# Shaping a helical minibinder against an anti-anti-sigma factor

Our target is an anti-anti-sigma factor from Actinophytocola: MTSTGPEKSSPVTILIDGASGISVTGILDATTLPELNRAVLEFFDRAAGSEIDVLTLDLSTVSACDGAASAAVRHAQSVCADRAMALRVVPSEAVRQVMAPRR

And here is our starting minibinder, 74 residues long: MSKEEEKKKREEKFKEYMEEIKEEYKEQGSDENLPLLEERLEAIADFFMKNPGISDRMVKIGFYTLKTEFLFFN

Co-folded model of the target and the binder:
Amino acid sequence: MTSTGPEKSSPVTILIDGASGISVTGILDATTLPELNRAVLEFFDRAAGSEIDVLTLDLSTVSACDGAASAAVRHAQSVCADRAMALRVVPSEAVRQVMAPRR
Amino acid sequence: MSKEEEKKKREEKFKEYMEEIKEEYKEQGSDENLPLLEERLEAIADFFMKNPGISDRMVKIGFYTLKTEFLFFN
């Protein structure tokens, strides 16, 4: 496996843009979470030596998710912290509903 | 650049970060906790002003980390 991209039919599409971040389209749940977690690590492998200071995790086209969305953000934050990088998250409506403030 | 000019430049940069974060928060259609977010942003900005040795990179990380925690882990 050389990437986390969709070589076959997959419920999620993950694109790594070494200049700006990671874009996720489709379903983000427990079965697709490992693919996204790998993509975060691959982003930093590709960005090695670059002057990028923020990872943008674009979840705006995630159409369905569960608690895996929270797990993905925690993992990305941890990886960013280890590398002195900021994390910026762009949620979709589905992600917002899972992560909505109480009340 | 004088110390006063450096301080003013830093204050303007912090205001830019805070405005960007508040705009993104409001785009979520959630303004219920905006005053609390503003309070938290002002507090971290005050901390960074009192600690001018903290690098611009670490300042950016601090502001964006606060946003992420506020949006997702509040």
């Amino acid at each position: 496996m050389t990437s986390t991209g969709p070589e076959k039919s997959s419920p999620v599409t993950i694109l790594i843009d070494g200049a700006s971040g990671i874009s996720v389209t489709g379903i983000l749940d427990a079965t697709t979470l490992p693919e996204l977690n790998r993509a975060v690590l691959e982003f930093f492998d590709r960005a090695a030596g670059s002057e990028i200071d923020v990872l943008t995790l674009d979840l705006s086209t995630v159409s369905a998710c569960d608690g895996a969305a929270s797990a993905a953000v925690r993992h990305a934050q941890s990886v960013c912290a280890d590398r002195a990088m900021a994390l910026r998250v762009v949620p979709s409506e589905a992600v917002r509903q899972v992560m909505a403030p109480r009340r | 650049m004088s110390k006063e000019e450096e301080k003013k430049k830093r204050e303007e940069k912090f205001k830019e970060y805070m405005e960007e974060i508040k705009e993104e928060y409001k785009e979520q259609g959630s303004d219920e906790n905006l005053p609390l977010l503003e309070e938290r942003l002002e507090a971290i900005a005050d901390f960074f002003m009192k600690n001018p040795g903290i690098s611009d990179r670490m300042v950016k990380i601090g502001f964006y980390t606060l946003k992420t925690e506020f949006l997702f882990f509040n």

Let's look at the site. On the target, a strand running from Ala86 to Pro91 carries several nonpolar side chains and the positive Arg88. Toward one end lie Ala84, Met85 and the negative Asp53. Toward the other, Val73, Val89 and Met99 form a hydrophobic patch. The binder lays its third helix along this surface, while its first helix reaches Arg88, Pro91 and Arg96.

Every structure and effect you will hear about is computed, and none is measured by experiment. Each step makes one or more replacements in the best design so far, which I'll call the template.

## Along the central strand

Engineered into the starting design, T68Q loosens predicted binding. The binder's Thr68, on the third helix, hydrogen-bonds to the backbone of target Leu87, and with glutamine there is no reliable bound pose. Glutamine can make hydrogen bonds too, so my inference is that a long, flexible polar side chain fits poorly this close to the strand. We keep threonine.

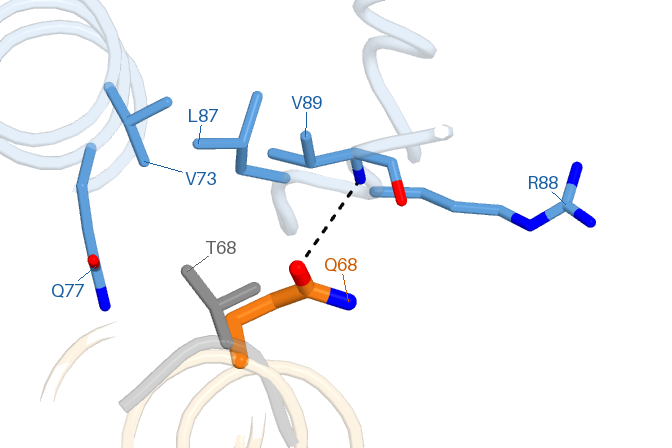
Here is T68Q, with the old side chain gray, the new one orange, and target residues including Val73, Leu87 and Val89 blue. Here and below, any dashes link polar atoms that lie close in one sampled model; the discussion ignores those that don't recur across predictions.

Were the binder to take on K60R+Y64V, we would expect essentially no change in binding. Lys60 forms a salt bridge with target Asp53, whereas arginine only grazes Asp53 and Val54. One helical turn along, valine keeps Tyr64's contacts with target Ala86 and Arg88 and adds Val54. Elsewhere, binder Phe73 gains target Gln77, while binder Ile61 loses Ala84. Gains and losses may simply cancel, and the template stays.

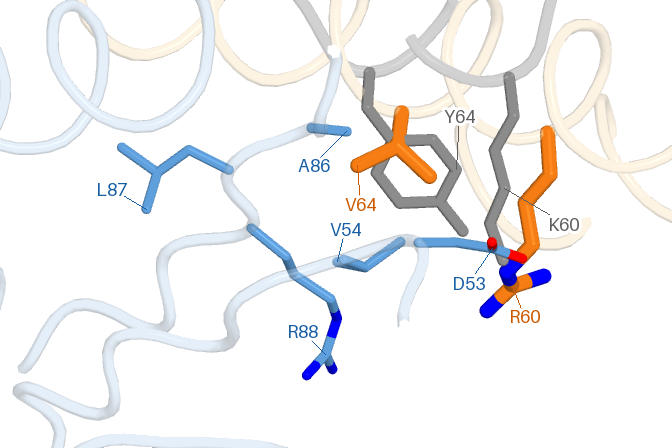
Y64V and K60R appear beside target Asp53, Val54, Ala86 and Arg88.

Y64E+F73D: a far worse binder, by prediction. Tyr64 rests against target Ala86 and Arg88, and Phe73 against Val73 and Arg74. You might expect acids to suit those arginines, yet the variant cannot be placed with any confidence. Losing two aromatic surfaces and pulling two charges out of water probably costs too much, though we cannot divide the blame. We drop both.

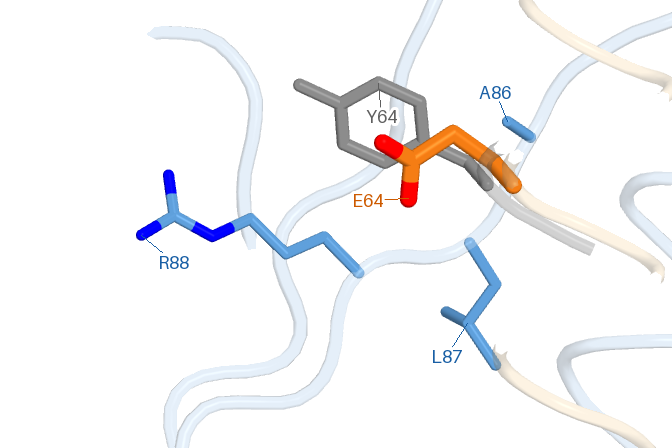
Y64E is shown with target Ala86, Leu87 and Arg88.

## The supporting helices and the rim

In this binder, F47E boosts predicted binding. Position 47 is on the second helix, and neither phenylalanine nor glutamate makes lasting contact with the target, so the contacts don't explain the gain. An effect on how the binder's own helices sit is possible. Glu47 enters the template.

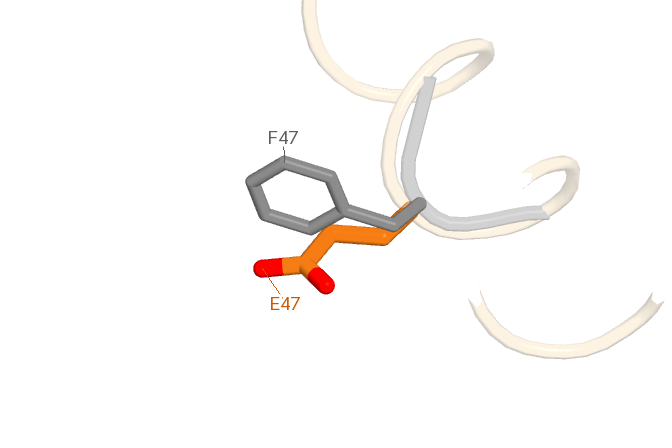
This is F47E, with no target residue near enough to draw.

Built into the new template, E24P+L71I greatly loosens modelled binding. Glu24 on the first helix has a salt bridge to target Arg88, and Leu71 on the third lies against Met99. With both replaced, no convincing complex emerges. Proline removes the charge and tends to break helices, while isoleucine branches closer to the backbone than leucine. Either could matter, and neither is kept.

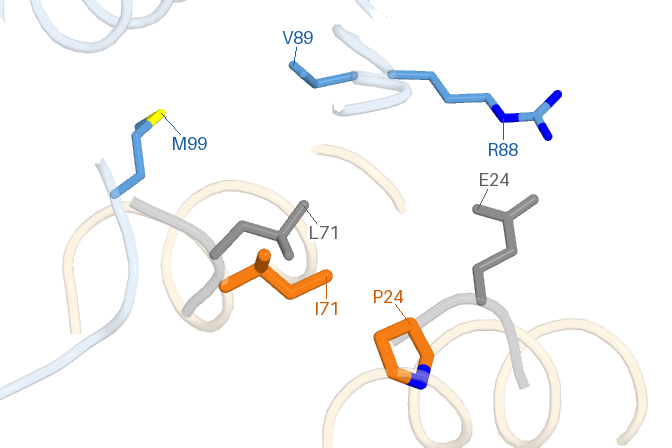
L71I and E24P are drawn with target Arg88, Val89 and Met99.

If the binder took on E24K+E27R, the computed result would be a large loss of binding. Glu24 pairs with target Arg88, while Glu27 only brushes Arg96. Reversing both charges leaves the binder without a dependable pose. Repulsion from this arginine-bearing edge is a plausible reason, particularly for Lys24, but the step does not separate the two. The template stands.

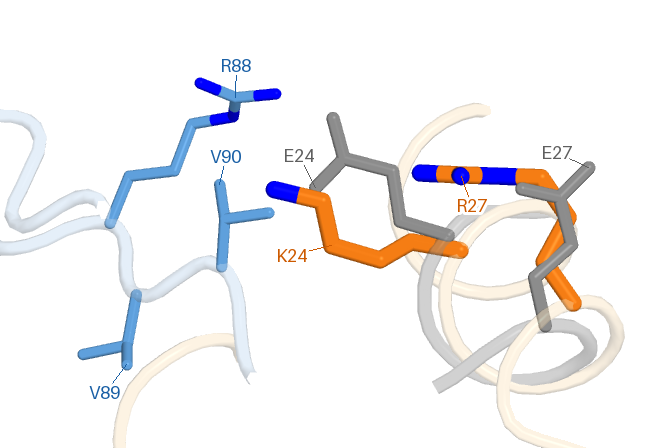
E24K+E27R is laid onto the template's pose, near target Arg88, Val89 and Val90.

L71F: a worse binder in the prediction. Leu71 sits against target Met99, and the larger phenylalanine hardly reaches it. Binder Tyr64 picks up target Val54, apparently without making up the difference. This suggests that shape matters here, since a flat, rigid ring need not fit where leucine does. Leucine stays.

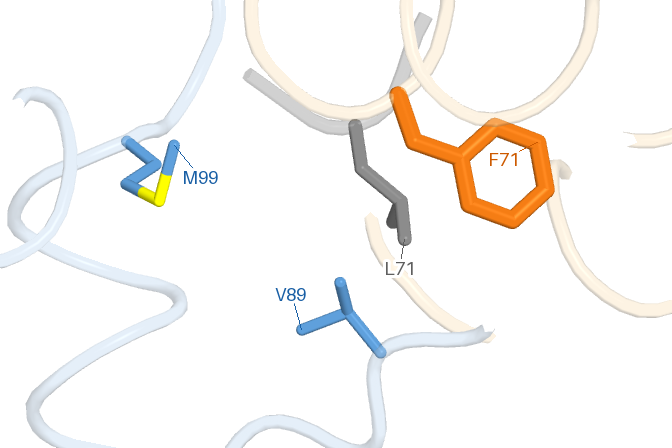
We see L71F next to target Val89 and Met99.

## The two ends of the site

In this template, E24Y+Q28K+R57Y sharply reduces predicted binding. At one end, Glu24 pairs with target Arg88 and Gln28 leans on Pro91. At the other, Arg57 lies along target Asp53 and hydrogen-bonds to the backbone of Ala84. The variant has no trustworthy pose, perhaps because it gives up complementary charges in two places at once. We discard all three replacements.

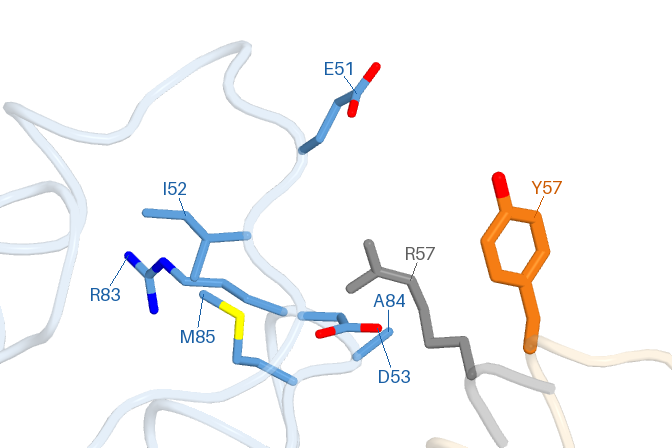
R57Y is overlaid on the template's pose, among target Ile52, Asp53, Arg83 and Ala84.

Introduced together, K60R+L71F+F72M greatly loosens computed binding. Lys60 holds target Asp53, Leu71 meets Met99, and Phe72 nestles among Val73, Val89, Val95 and Met99. After the change, the binder's placement is uncertain. Flexible methionine may fill that patch less well than a ring, but remember that L71F is already unfavorable alone, so we cannot pin this on F72M. Nothing carries forward.

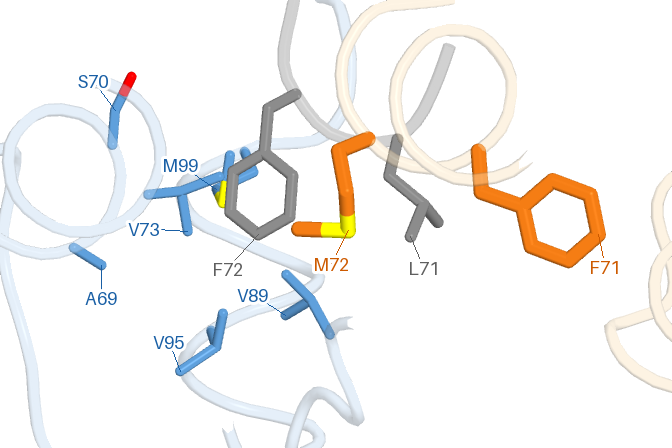
F72M and L71F are shown with target Val73, Val89, Val95 and Met99.

Were we to adopt K60H+I61D+Y64R, the expected result would be a severe loss of binding. In the template, these residues cover the target from Asp53, through Ala84, Met85 and Ala86, to Arg88. The variant finds no clear way to sit. Histidine is mostly uncharged, aspartate puts a charge against nonpolar residues, and arginine faces another arginine, so each could contribute. We leave them behind.

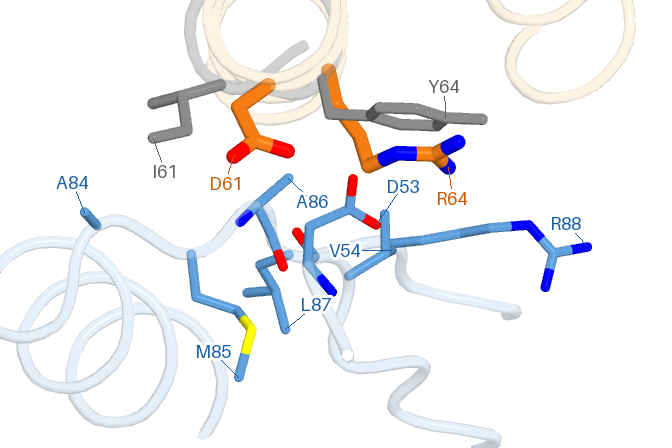
Y64R and I61D, superimposed on the template's pose, appear with target Asp53, Ala84, Met85, Ala86 and Arg88.

## The middle of the third helix and the outlying positions

Y17W+T65E: a better binder, as modelled. Position 17, on the first helix, has no persistent target contact before or after. Thr65 skims target Gln77, and glutamate skims both Gln77 and Ala81. Around them, binder Lys60 gains target Val54 and binder Tyr64 gains Leu87, while Thr68 loses its hydrogen bond to Leu87. The helix may be settling differently, though we cannot say which replacement is responsible. Both join the template.

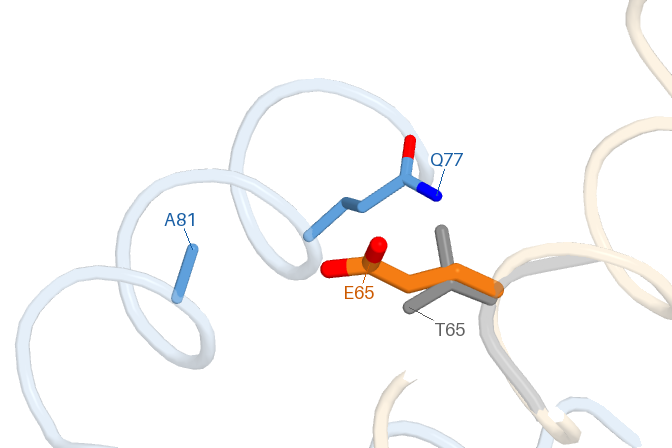
Here T65E is drawn beside target Gln77 and Ala81.

In this design, E27R+I61A improves predicted binding. Arg27 gives up glutamate's faint touch on target Arg96. Ala61 keeps only Ala86 of isoleucine's partners, losing Ala84 and Met85, while binder Glu65 now rests properly on target Gln77. A smaller side chain might let the helix seat better, but the pair shares the credit, and we keep both. Notice that E27R also belonged to an unfavorable pair: a combined result is no verdict on each member.

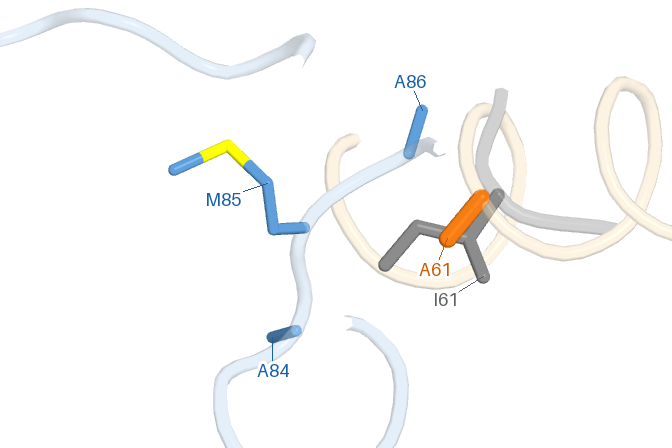
I61A is shown facing target Ala84, Met85 and Ala86.

Engineered into the template, K7L+S30D leaves modelled binding about where it is. Position 7 is on the first helix and position 30 in the loop after it. Neither steadily engages the target with its old or new side chain, which is consistent with a neutral result. We take neither.

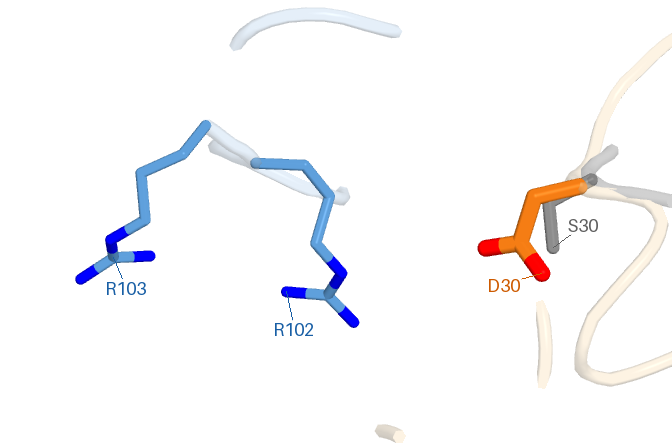
This view shows S30D with target Arg102 and Arg103.

## The strand and its flanking loops

Were the binder to take on E16K+Q28Y+T68I, the result would be an improvement in predicted binding. Position 16 makes no stable target contact either way. Gln28 touches target Pro91 and has a backbone hydrogen bond with Arg96, whereas tyrosine lies against both. Thr68, by now only loosely in touch, becomes an isoleucine that presses on target Leu87 and Val89. Better nonpolar packing is a reasonable explanation, although no replacement is isolated.

The neighbors adjust too. Binder Arg57 gains packing against target Ala84, and Ala61 shifts from Ala86 to Ala84 and Met85. Binder Glu24 and Tyr64 lose their packing against Arg88 and Leu87, respectively. All three replacements go into the template.

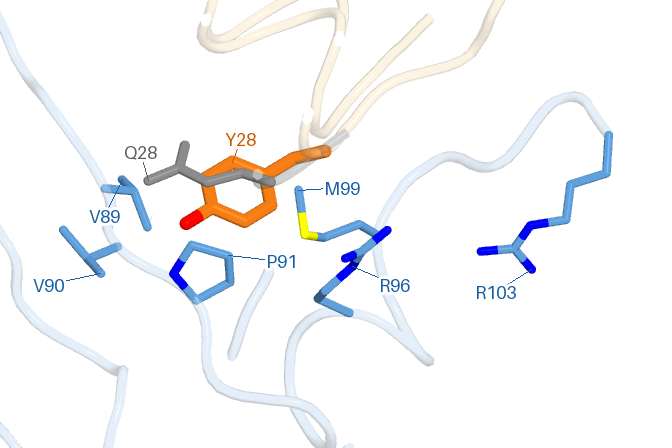
Q28Y appears among target residues including Val90, Pro91 and Arg96.

S30D, this time alone: no real change in computed binding. In the present template, Ser30 lies against target Arg102, while aspartate merely brushes Arg103. An acid near two arginines sounds attractive, but no salt bridge appears, perhaps because both sides are flexible loops. Serine remains.

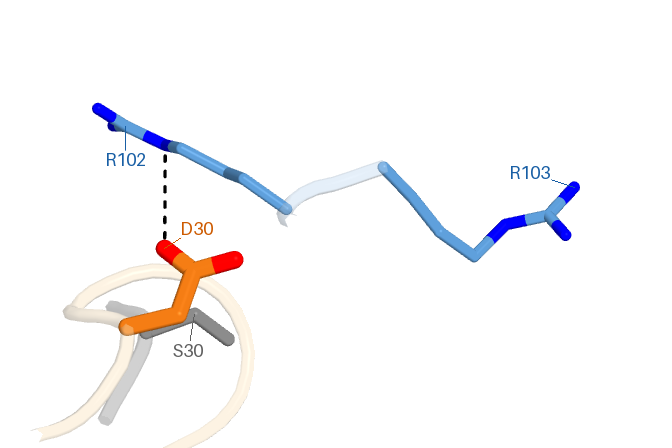
S30D is pictured alongside target Arg102 and Arg103.

In this binder, A61P reduces predicted binding. Proline keeps alanine's contacts with target Ala84 and Met85 and adds Ala86. But binder Arg57 loses its hydrogen bond and packing with Ala84, and Glu65 loses its packing on Gln77. Target Arg88 regains contact with binder Glu24 and Tyr64, yet also has the positive Lys67 close by. Proline, lacking a backbone NH, probably distorts the third helix. We keep alanine.

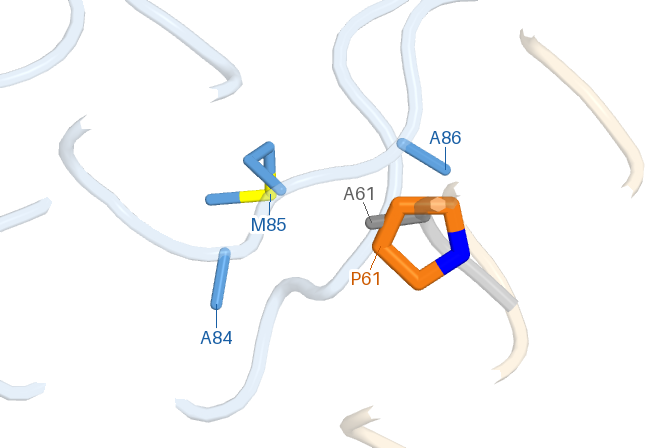
A61P is seen with target Ala84, Met85 and Ala86.

## What this surface wants

The best design carries E16K+Y17W+E27R+Q28Y+F47E+I61A+T65E+T68I. It is predicted to bind far better than the start, and its interface is modelled with confidence.

Here is its sequence: MSKEEEKKKREEKFKKWMEEIKEEYKRYGSDENLPLLEERLEAIADEFMKNPGISDRMVKAGFYELKIEFLFFN

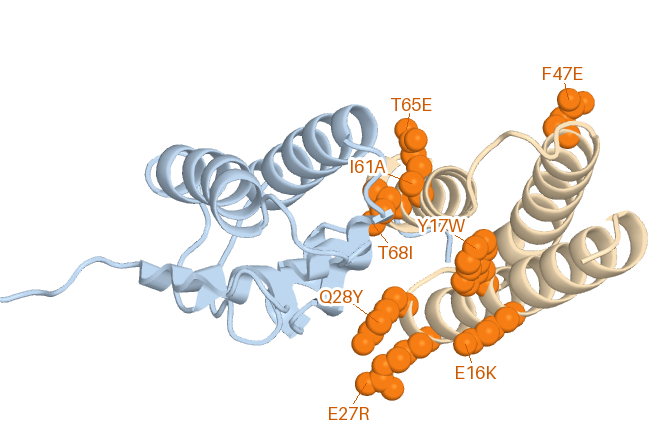
The whole final complex has the target pale blue, the binder pale orange, and the side chains that differ from the start as orange spheres.

So what should you take home? The predictions favor a third helix that brings nonpolar side chains to the hydrophobic patch: Ile68 on target Leu87 and Val89, Phe72 on Val73, Val89 and Met99, and Phe73 on Ser70, Val73 and Arg74. Binder Leu71 meets Met99 and makes a backbone-to-backbone hydrogen bond with Ala100.

At the other end, they favor positive residues near target Asp53. Lys60 supplies the salt bridge, and Arg57 hydrogen-bonds to the backbones of Ile52 and Ala84. In between, the favored design has a small Ala61, Tyr64 on target Ala86, and Glu65 on Gln77, while Tyr28 reaches from the first helix to Pro91 and Arg96. Many of these preferences rest on combined replacements, so hold them loosely.

The predictions argue directly against glutamine at binder position 68, phenylalanine at 71 and proline at 61. More tentatively, they discourage charges at 61, 64 and 73, methionine at 72, tyrosine at 57, and proline, lysine or tyrosine at 24. Overall, they favor an undistorted helix with snug nonpolar contacts along the strand and positive charge directed toward Asp53.